The target is a DUF2693 domain-containing protein from Bacteroides.

Target sequence: MTKEKRLIATNKTEEERDRLTEVWKKRIVSEKGYSETIAERIAEKVKSLADYMQYGHAIIAYYRQNGSFQLVTGTLISYSKDFHHSYDMKQVHSTFIFWCMEEKGWRTFQIENFLDWKPIV

Starting binder sequence: SKDKEIIEEIIEIIEKLETPEEKLKAAKKLLEVINKIETDDYKFKFIKIFIKNFIEELEEDIEEGLGQPEKLIKNIIELAEEALEILDEEE

The predicted pose of the binder on its target:
Amino acid sequence: MTKEKRLIATNKTEEERDRLTEVWKKRIVSEKGYSETIAERIAEKVKSLADYMQYGHAIIAYYRQNGSFQLVTGTLISYSKDFHHSYDMKQVHSTFIFWCMEEKGWRTFQIENFLDWKPIV
Amino acid sequence: SKDKEIIEEIIEIIEKLETPEEKLKAAKKLLEVINKIETDDYKFKFIKIFIKNFIEELEEDIEEGLGQPEKLIKNIIELAEEALEILDEEE
């Protein structure tokens, strides 16, 4: 089992997924008024993005808080180096951080402003 | 640049249409136009994918009446405008 597979596995217990998804889903419904079905789908996509970006790069679509649309390339690969501790998805309550390749800096979005993502393979 | 003009016209049509069902038809035409465009910019391929995904979500939302279709329509328009910006930069 590779380090990448172990890291992904340590963050994927069914109970942790349920709690994190429920927190994010409730926020998405509260802040944006999506149905619970759509909000759950969005929350699951954010979770899979966070899992993938720990070892890969992704294309991400989201809105800034000011309403500005963003389509950028992001990663969490250098998170541990830059912040001197391991990334822990369980500490994400509403604000998702990532390294933006285009802007050469760490950027954030609120979970409810996330739109979609795909891996860059 | 005829592709850019067609995209701009379809966006204006979407904004003027009254119903989500009409907007969905125009959005599908928008995707047809965008899908035929060939470009070296790698983000353009993802724009095609994201527009398709939002159109599928819009279809589900219209059929089930569960959401707010205007948000999905706005997302489609924003992605199309990003496509226009990419095409402008290649000129």

Every structure here was computed, and every binding outcome is a prediction drawn from those structures rather than a measurement.

## Trial 1: Phe46 and Glu78

The binder's phenylalanine 46 went to asparagine and glutamate 78 to aspartate. Phe46, in helix 3, had rested on the target's Ile59, Lys118 and Ile120, and Glu78, in helix 4, on its Tyr63 and Phe69.

The variant's predicted binding fell far short of the running best, the starting design. The model could not place it reliably. A small polar asparagine probably covered the isoleucines poorly, though either substitution could have contributed.

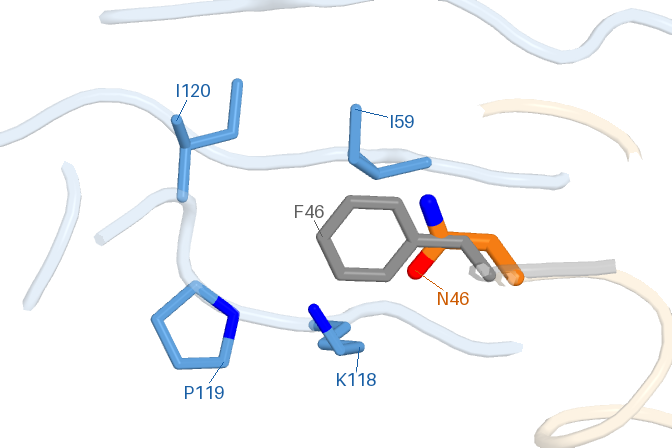
Phenylalanine 46 to asparagine near target Ile59, Lys118 and Ile120, with the old side chain gray, the new one orange and target residues blue. These views use one predicted model apiece and draw its polar contacts as dashes; the description keeps to bonds found in a majority of the models.

## Trial 2: Tyr42 and Phe50

In binder helix 3, tyrosine 42 became glutamine and phenylalanine 50 became asparagine. Tyr42 had hydrogen-bonded to target Thr73, while Phe50 sat among the target's strand residues Ile59, Ala61, Leu71, Asp116, Trp117 and Lys118.

Against the running best, predicted binding was much weaker. No dependable pose emerged, plausibly because asparagine could not fill the ring's largely nonpolar seat.

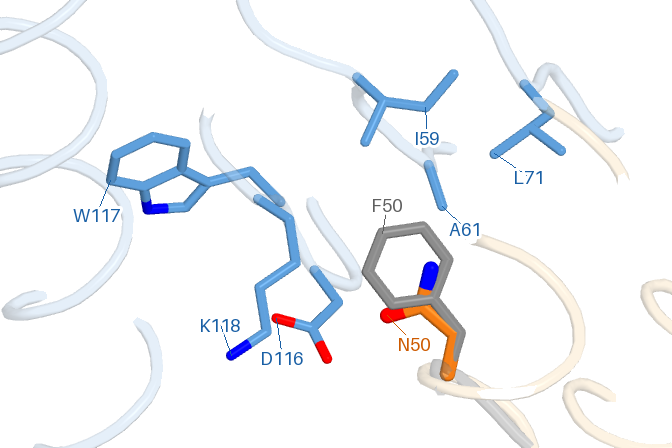
Phenylalanine 50 to asparagine, overlaid on the earlier pose, near target Ile59, Leu71 and Trp117.

## Trial 3: Tyr42 and Phe46

Tyrosine 42 to methionine accompanied phenylalanine 46 to asparagine, replacing the binder's hydrogen-bond partner for target Thr73 and its cover for Ile59, Lys118 and Ile120.

The binder ended up binding far worse in the prediction, with its position unresolved. Asn46 had now fared badly with different partners, making it the likelier cause.

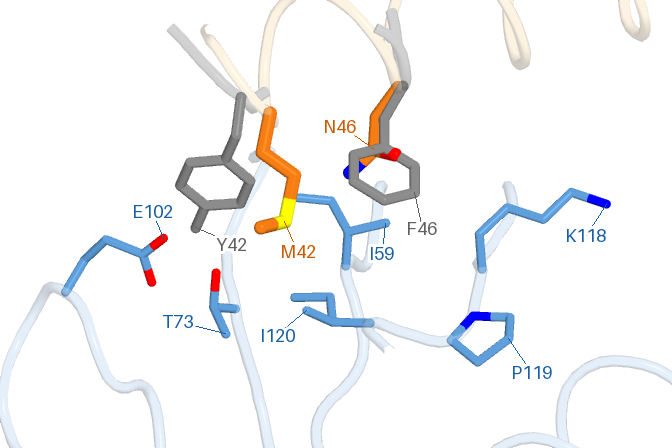
Tyrosine 42 to methionine and phenylalanine 46 to asparagine, overlaid on the earlier pose, near target Ile59, Thr73 and Ile120.

## Trial 4: Lys43 and Phe50

The binder's lysine 43 became glutamate and phenylalanine 50 became methionine. Lys43, in helix 3, had touched target Ile59, hydrogen-bonded to the Leu71 backbone and formed a salt bridge with Glu102. Phe50 had nestled against the target's strands.

The model expected binding to fall sharply and offered no trustworthy pose. Glutamate could repel Glu102, and methionine, although hydrophobic, lacks a broad, rigid face.

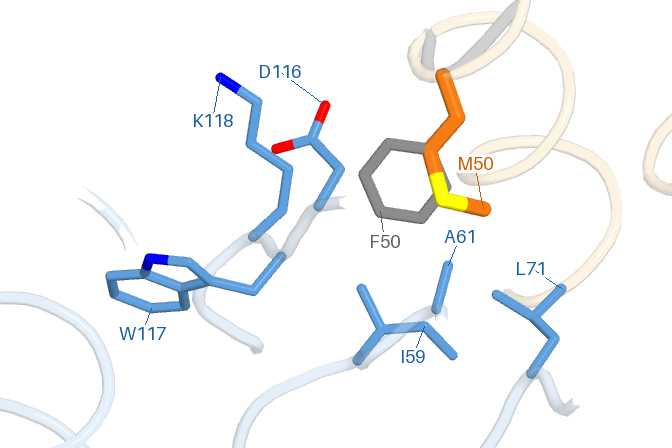
Phenylalanine 50 to methionine, overlaid on the earlier pose, near target Ile59, Ala61 and Leu71.

## Trial 5: Phe46 and Glu78

Phenylalanine 46 to leucine came with glutamate 78 to phenylalanine. The old binder residues had lain against the target's Ile59, Lys118 and Ile120, and its Tyr63 and Phe69, respectively.

In the prediction, this variant badly underperformed the running best. Its placement was uncertain. Leucine may have been too small, or the new ring may have crowded the target's aromatics.

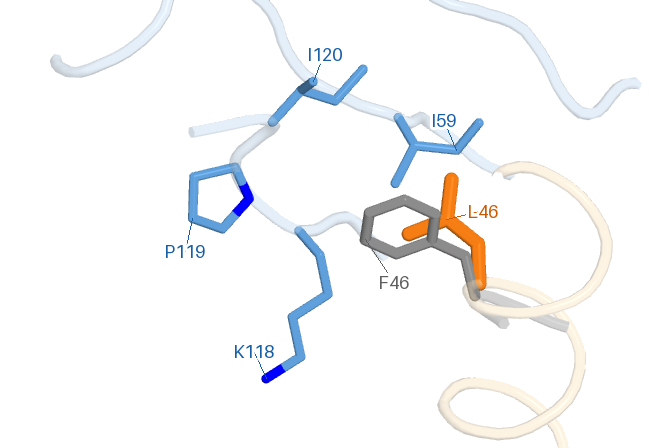
Phenylalanine 46 to leucine, overlaid on the earlier pose, near target Ile59, Lys118 and Ile120.

## Trial 6: Lys43 and Glu82

The binder's lysine 43 and glutamate 82 both became proline. Lys43 had engaged target Ile59, Leu71 and Glu102, while Glu82, in helix 4, leaned on Leu71.

Compared with the running best, computed binding was far weaker, and no convincing complex formed. Proline cannot donate a backbone hydrogen bond, so it may have distorted the helices as well as removing the salt bridge.

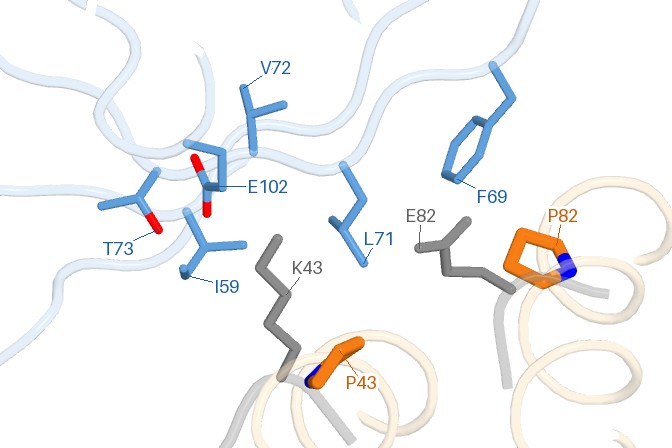
Lysine 43 and glutamate 82 to proline, near target Phe69, Leu71 and Glu102.

## Trial 7: Phe50 and Asp61

In binder helix 3, phenylalanine 50 became tryptophan and aspartate 61 became isoleucine. Phe50 had fitted between target residues including Ile59, Leu71 and Trp117, whereas Asp61 only grazed Ile38.

The binder came out much worse in predicted binding, without a settled pose. Tryptophan may have been too bulky, although Ile61's effect could not be separated.

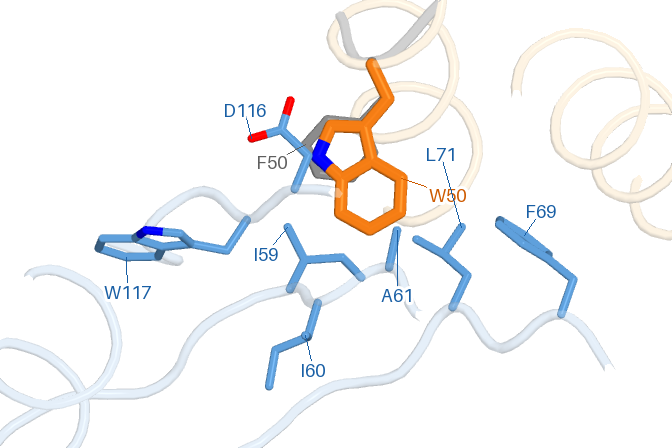
Phenylalanine 50 to tryptophan, overlaid on the earlier pose, near target Ile59, Leu71 and Trp117.

## Trial 8: Tyr42 and Asn75

The binder's tyrosine 42 went to glutamate and asparagine 75 to tyrosine. Tyr42 had hydrogen-bonded to target Thr73. Asn75, in helix 4, had hydrogen-bonded to Tyr63 and touched Leu115.

The model expected binding to hold, and neither substitution was kept. Glu42 made no lasting contact, but Tyr75 hydrogen-bonded to target Tyr34 and lay against Tyr63 and Leu115. Binder Glu78 picked up a hydrogen bond to Tyr63. Either the Thr73 bond mattered little or these gains offset its loss.

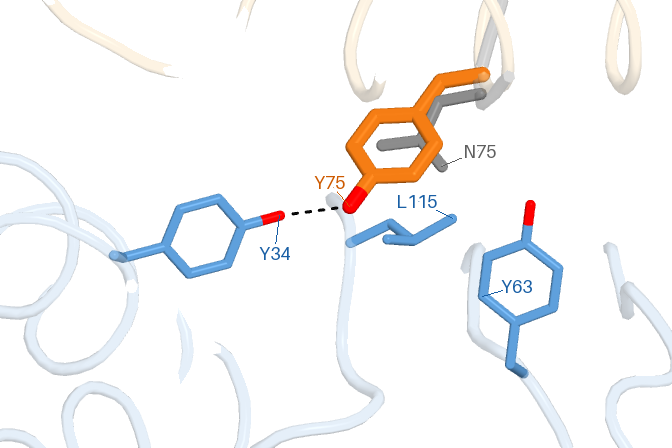
Asparagine 75 to tyrosine, near target Tyr34, Tyr63 and Leu115.

## Trial 9: Lys43 and Glu78

Lysine 43 to arginine was paired with glutamate 78 to serine. The binder's lysine had bridged to target Glu102 and bonded to the Leu71 backbone, and its glutamate had rested on Tyr63 and Phe69.

The variant's modelled binding underperformed the running best, and its pose was unreliable. Arginine kept the charge but perhaps not the geometry, while serine may have been too short to reach the rings.

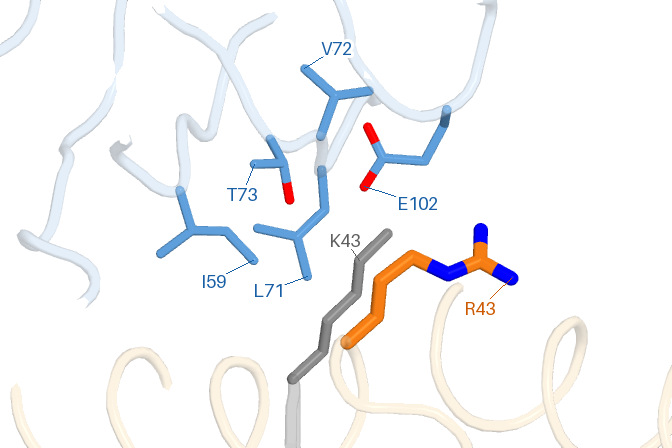
Lysine 43 to arginine, near target Ile59, Leu71 and Glu102.

## Trial 10: Asp61 and Glu78

The binder's aspartate 61 became phenylalanine and glutamate 78 became aspartate. Asp61 had skimmed target Ile38, and Glu78 had lain against Tyr63 and Phe69.

Predicted binding was far stronger than the running best's, and both substitutions were carried forward. Asp78 kept its neighbours and added a hydrogen bond to Tyr63, perhaps because the shorter side chain positioned its carboxylate well. Phe61 had no consistent target contact, yet binder Leu66 settled onto Thr37 and Ile38, and Lys43 onto Leu71. Phe61 may have helped indirectly, but neither substitution was tested alone. Asp78's presence here also pointed to Asn46 as the problem in trial 1.

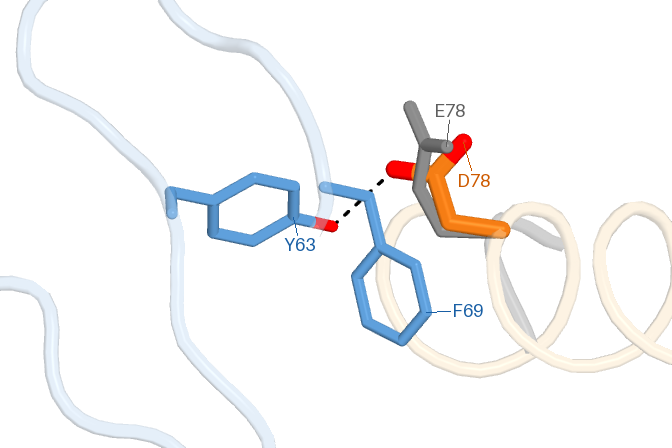
Glutamate 78 to aspartate, near target Tyr63 and Phe69.

## Trial 11: Gln68 and Glu82

The binder's glutamine 68 became asparagine and glutamate 82 became lysine. In the running best, loop residue Gln68 had hydrogen-bonded to the backbone of target Lys32 and Gly33 and touched Tyr34. Glu82 had rested on Phe69 and Leu71.

The binder ended up binding much better in the model, and this became the running best. Asn68 merely brushed Tyr34, and Lys82 kept the same neighbours, so the contacts did not explain the gain. Lysine's longer nonpolar stem might suit Phe69 and Leu71.

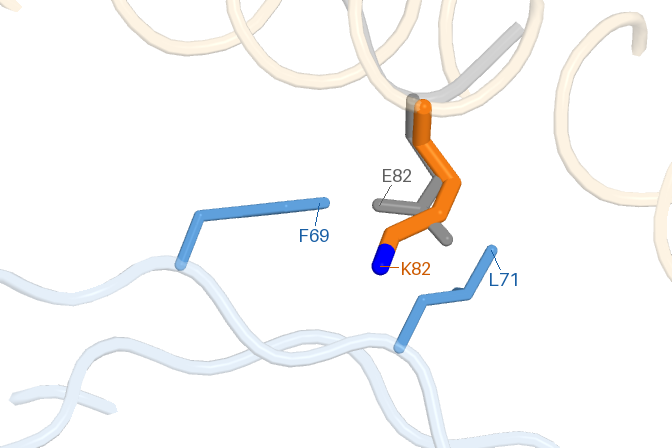
Glutamate 82 to lysine, near target Phe69 and Leu71.

## Trial 12: Phe54 and Glu56

In binder helix 3, phenylalanine 54 became glutamine and glutamate 56 became lysine. Phe54 had leaned on target Leu115, while Glu56 had no regular partner.

The model expected binding to stay about level, and the running best stood. Gln54 scarcely reached Leu115, and Lys56 found no stable contact. Binder Tyr42 gained contact with target Ile59 as Phe46 lost Ile120. The ring at 54 appeared dispensable in this pairing.

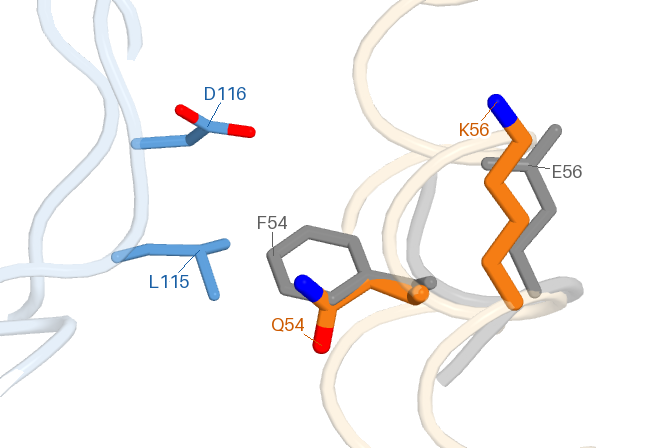
Phenylalanine 54 to glutamine and glutamate 56 to lysine, near target Leu115 and Asp116.

## Trial 13: Thr39 and Glu56

Threonine 39 to glutamate, in a binder loop, joined glutamate 56 to lysine. Neither old residue had consistently touched the target.

The variant's predicted binding trailed the running best by a wide margin. Neither new residue made a lasting contact, but binder Asn53 lost its hydrogen bond to target Asp116. Since Lys56 had been tolerated in trial 12, Glu39 was the likelier cause, perhaps by unsettling the loop before helix 3.

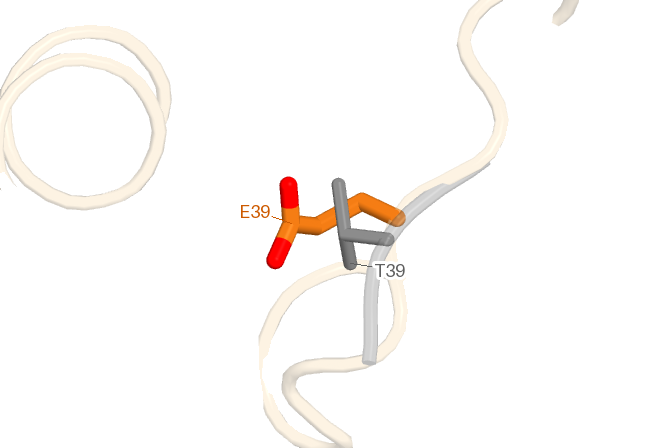
Threonine 39 to glutamate, with no target residue close enough to draw.

## Trial 14: Glu60 and Leu79

The binder's glutamate 60 became arginine and leucine 79 became alanine. Glu60, in helix 3, had formed a salt bridge with target Arg41, and Leu79, in helix 4, had pressed on Phe69.

Relative to the running best, computed binding was much weaker. Arg60 put a positive charge beside Arg41, and Ala79 hardly reached Phe69. Binder Tyr42 and Phe46 shifted their contacts, Lys43 lost its bond to the target's Leu71 backbone, and Phe50 left Ile59. Repulsion and lost packing could both have contributed.

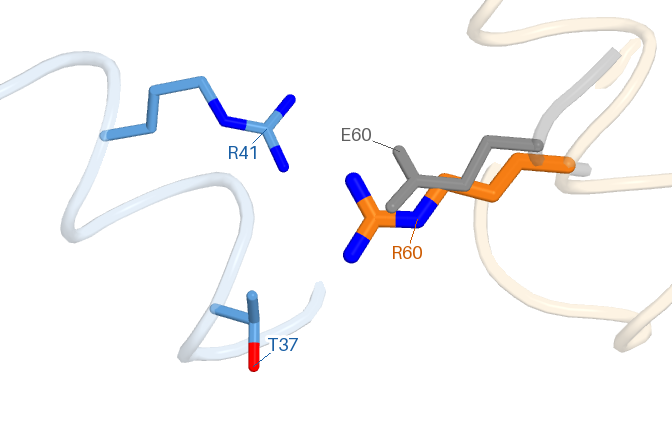
Glutamate 60 to arginine, near target Thr37 and Arg41.

## Trial 15: Lys43 and Leu79

The binder's lysine 43 went to leucine and leucine 79 to lysine. Lys43 had engaged target Ile59, Leu71 and Glu102, and Leu79 had covered Phe69.

The binder was predicted to end up binding far worse, with no clear docking position. Leucine could supply neither the salt bridge nor the hydrogen bond, and Lys79 may have brought charge into a nonpolar contact.

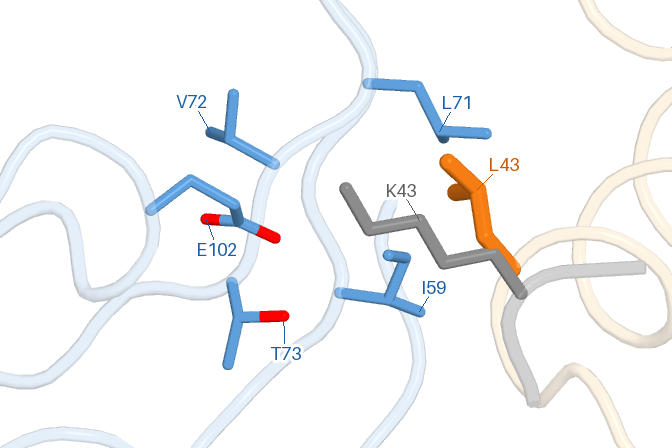
Lysine 43 to leucine, overlaid on the earlier pose, near target Ile59, Leu71 and Glu102.

## Trial 16: Phe46 and Lys71

Phenylalanine 46 to leucine accompanied lysine 71 to arginine. Binder Phe46 had spanned target Ile59, Lys118 and Ile120, while Lys71, in helix 4, lay against Tyr34.

The model expected a steep drop in binding and could not settle on a pose. Arginine was a conservative substitution, and Leu46 had also fared badly in trial 5, suggesting that the ring at 46 mattered.

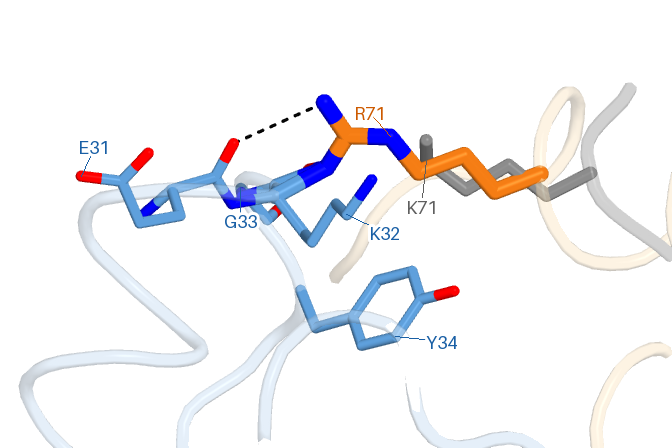
Lysine 71 to arginine, near target Lys32, Gly33 and Tyr34.

## Trial 17: Phe50 and Glu57

In binder helix 3, phenylalanine 50 became isoleucine and glutamate 57 became lysine. Phe50 had sat against the target's strands around Ala61, and Glu57 only brushed Lys45.

The variant's predicted binding fell well below the running best, with no credible pose. Branched isoleucine probably fitted the ring's seat poorly, and Lys57 may have repelled Lys45.

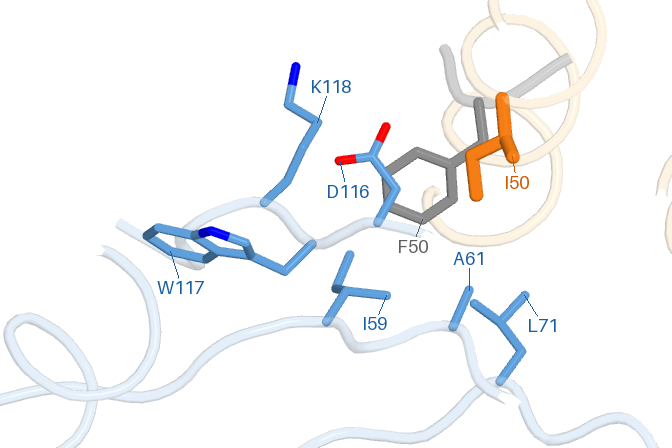
Phenylalanine 50 to isoleucine, near target Ile59, Leu71 and Trp117.

## What the target wants

The overall best came from trial 11, carrying aspartate 61 to phenylalanine, glutamine 68 to asparagine, glutamate 78 to aspartate and glutamate 82 to lysine. Its interface was confidently modelled, and its predicted binding far exceeded the starting design's.

Final binder sequence: SKDKEIIEEIIEIIEKLETPEEKLKAAKKLLEVINKIETDDYKFKFIKIFIKNFIEELEEFIEEGLGNPEKLIKNIIDLAEKALEILDEEE

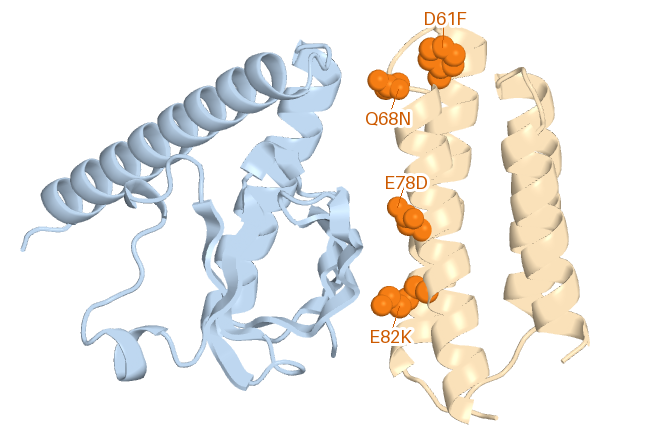
The final complex, with the target pale blue, the binder pale orange and side chains that differ from the start as orange spheres.

Because substitutions came in pairs, each position's role remains an inference. On binder helix 3, the predictions favored phenylalanine at 46 and 50 against the target's nonpolar strand surface, and lysine at 43 to reach Glu102 and the Leu71 backbone. They also favored an acid at 60 opposite target Arg41 and keeping Asn53's hydrogen bond to Asp116.

On helix 4, they favored aspartate at 78 beside target Tyr63, leucine at 79 on Phe69, and lysine at 82 over Phe69 and Leu71. Phe61 and Asn68 belonged to the favored pairs despite little direct contact, while positions 42, 54, 56 and 75 appeared more tolerant.

The predictions argued against shrinking either central phenylalanine, enlarging Phe50, replacing Lys43, putting proline in the helices, placing glutamate at 39, or setting positive charges opposite the target's Arg41 and Lys45.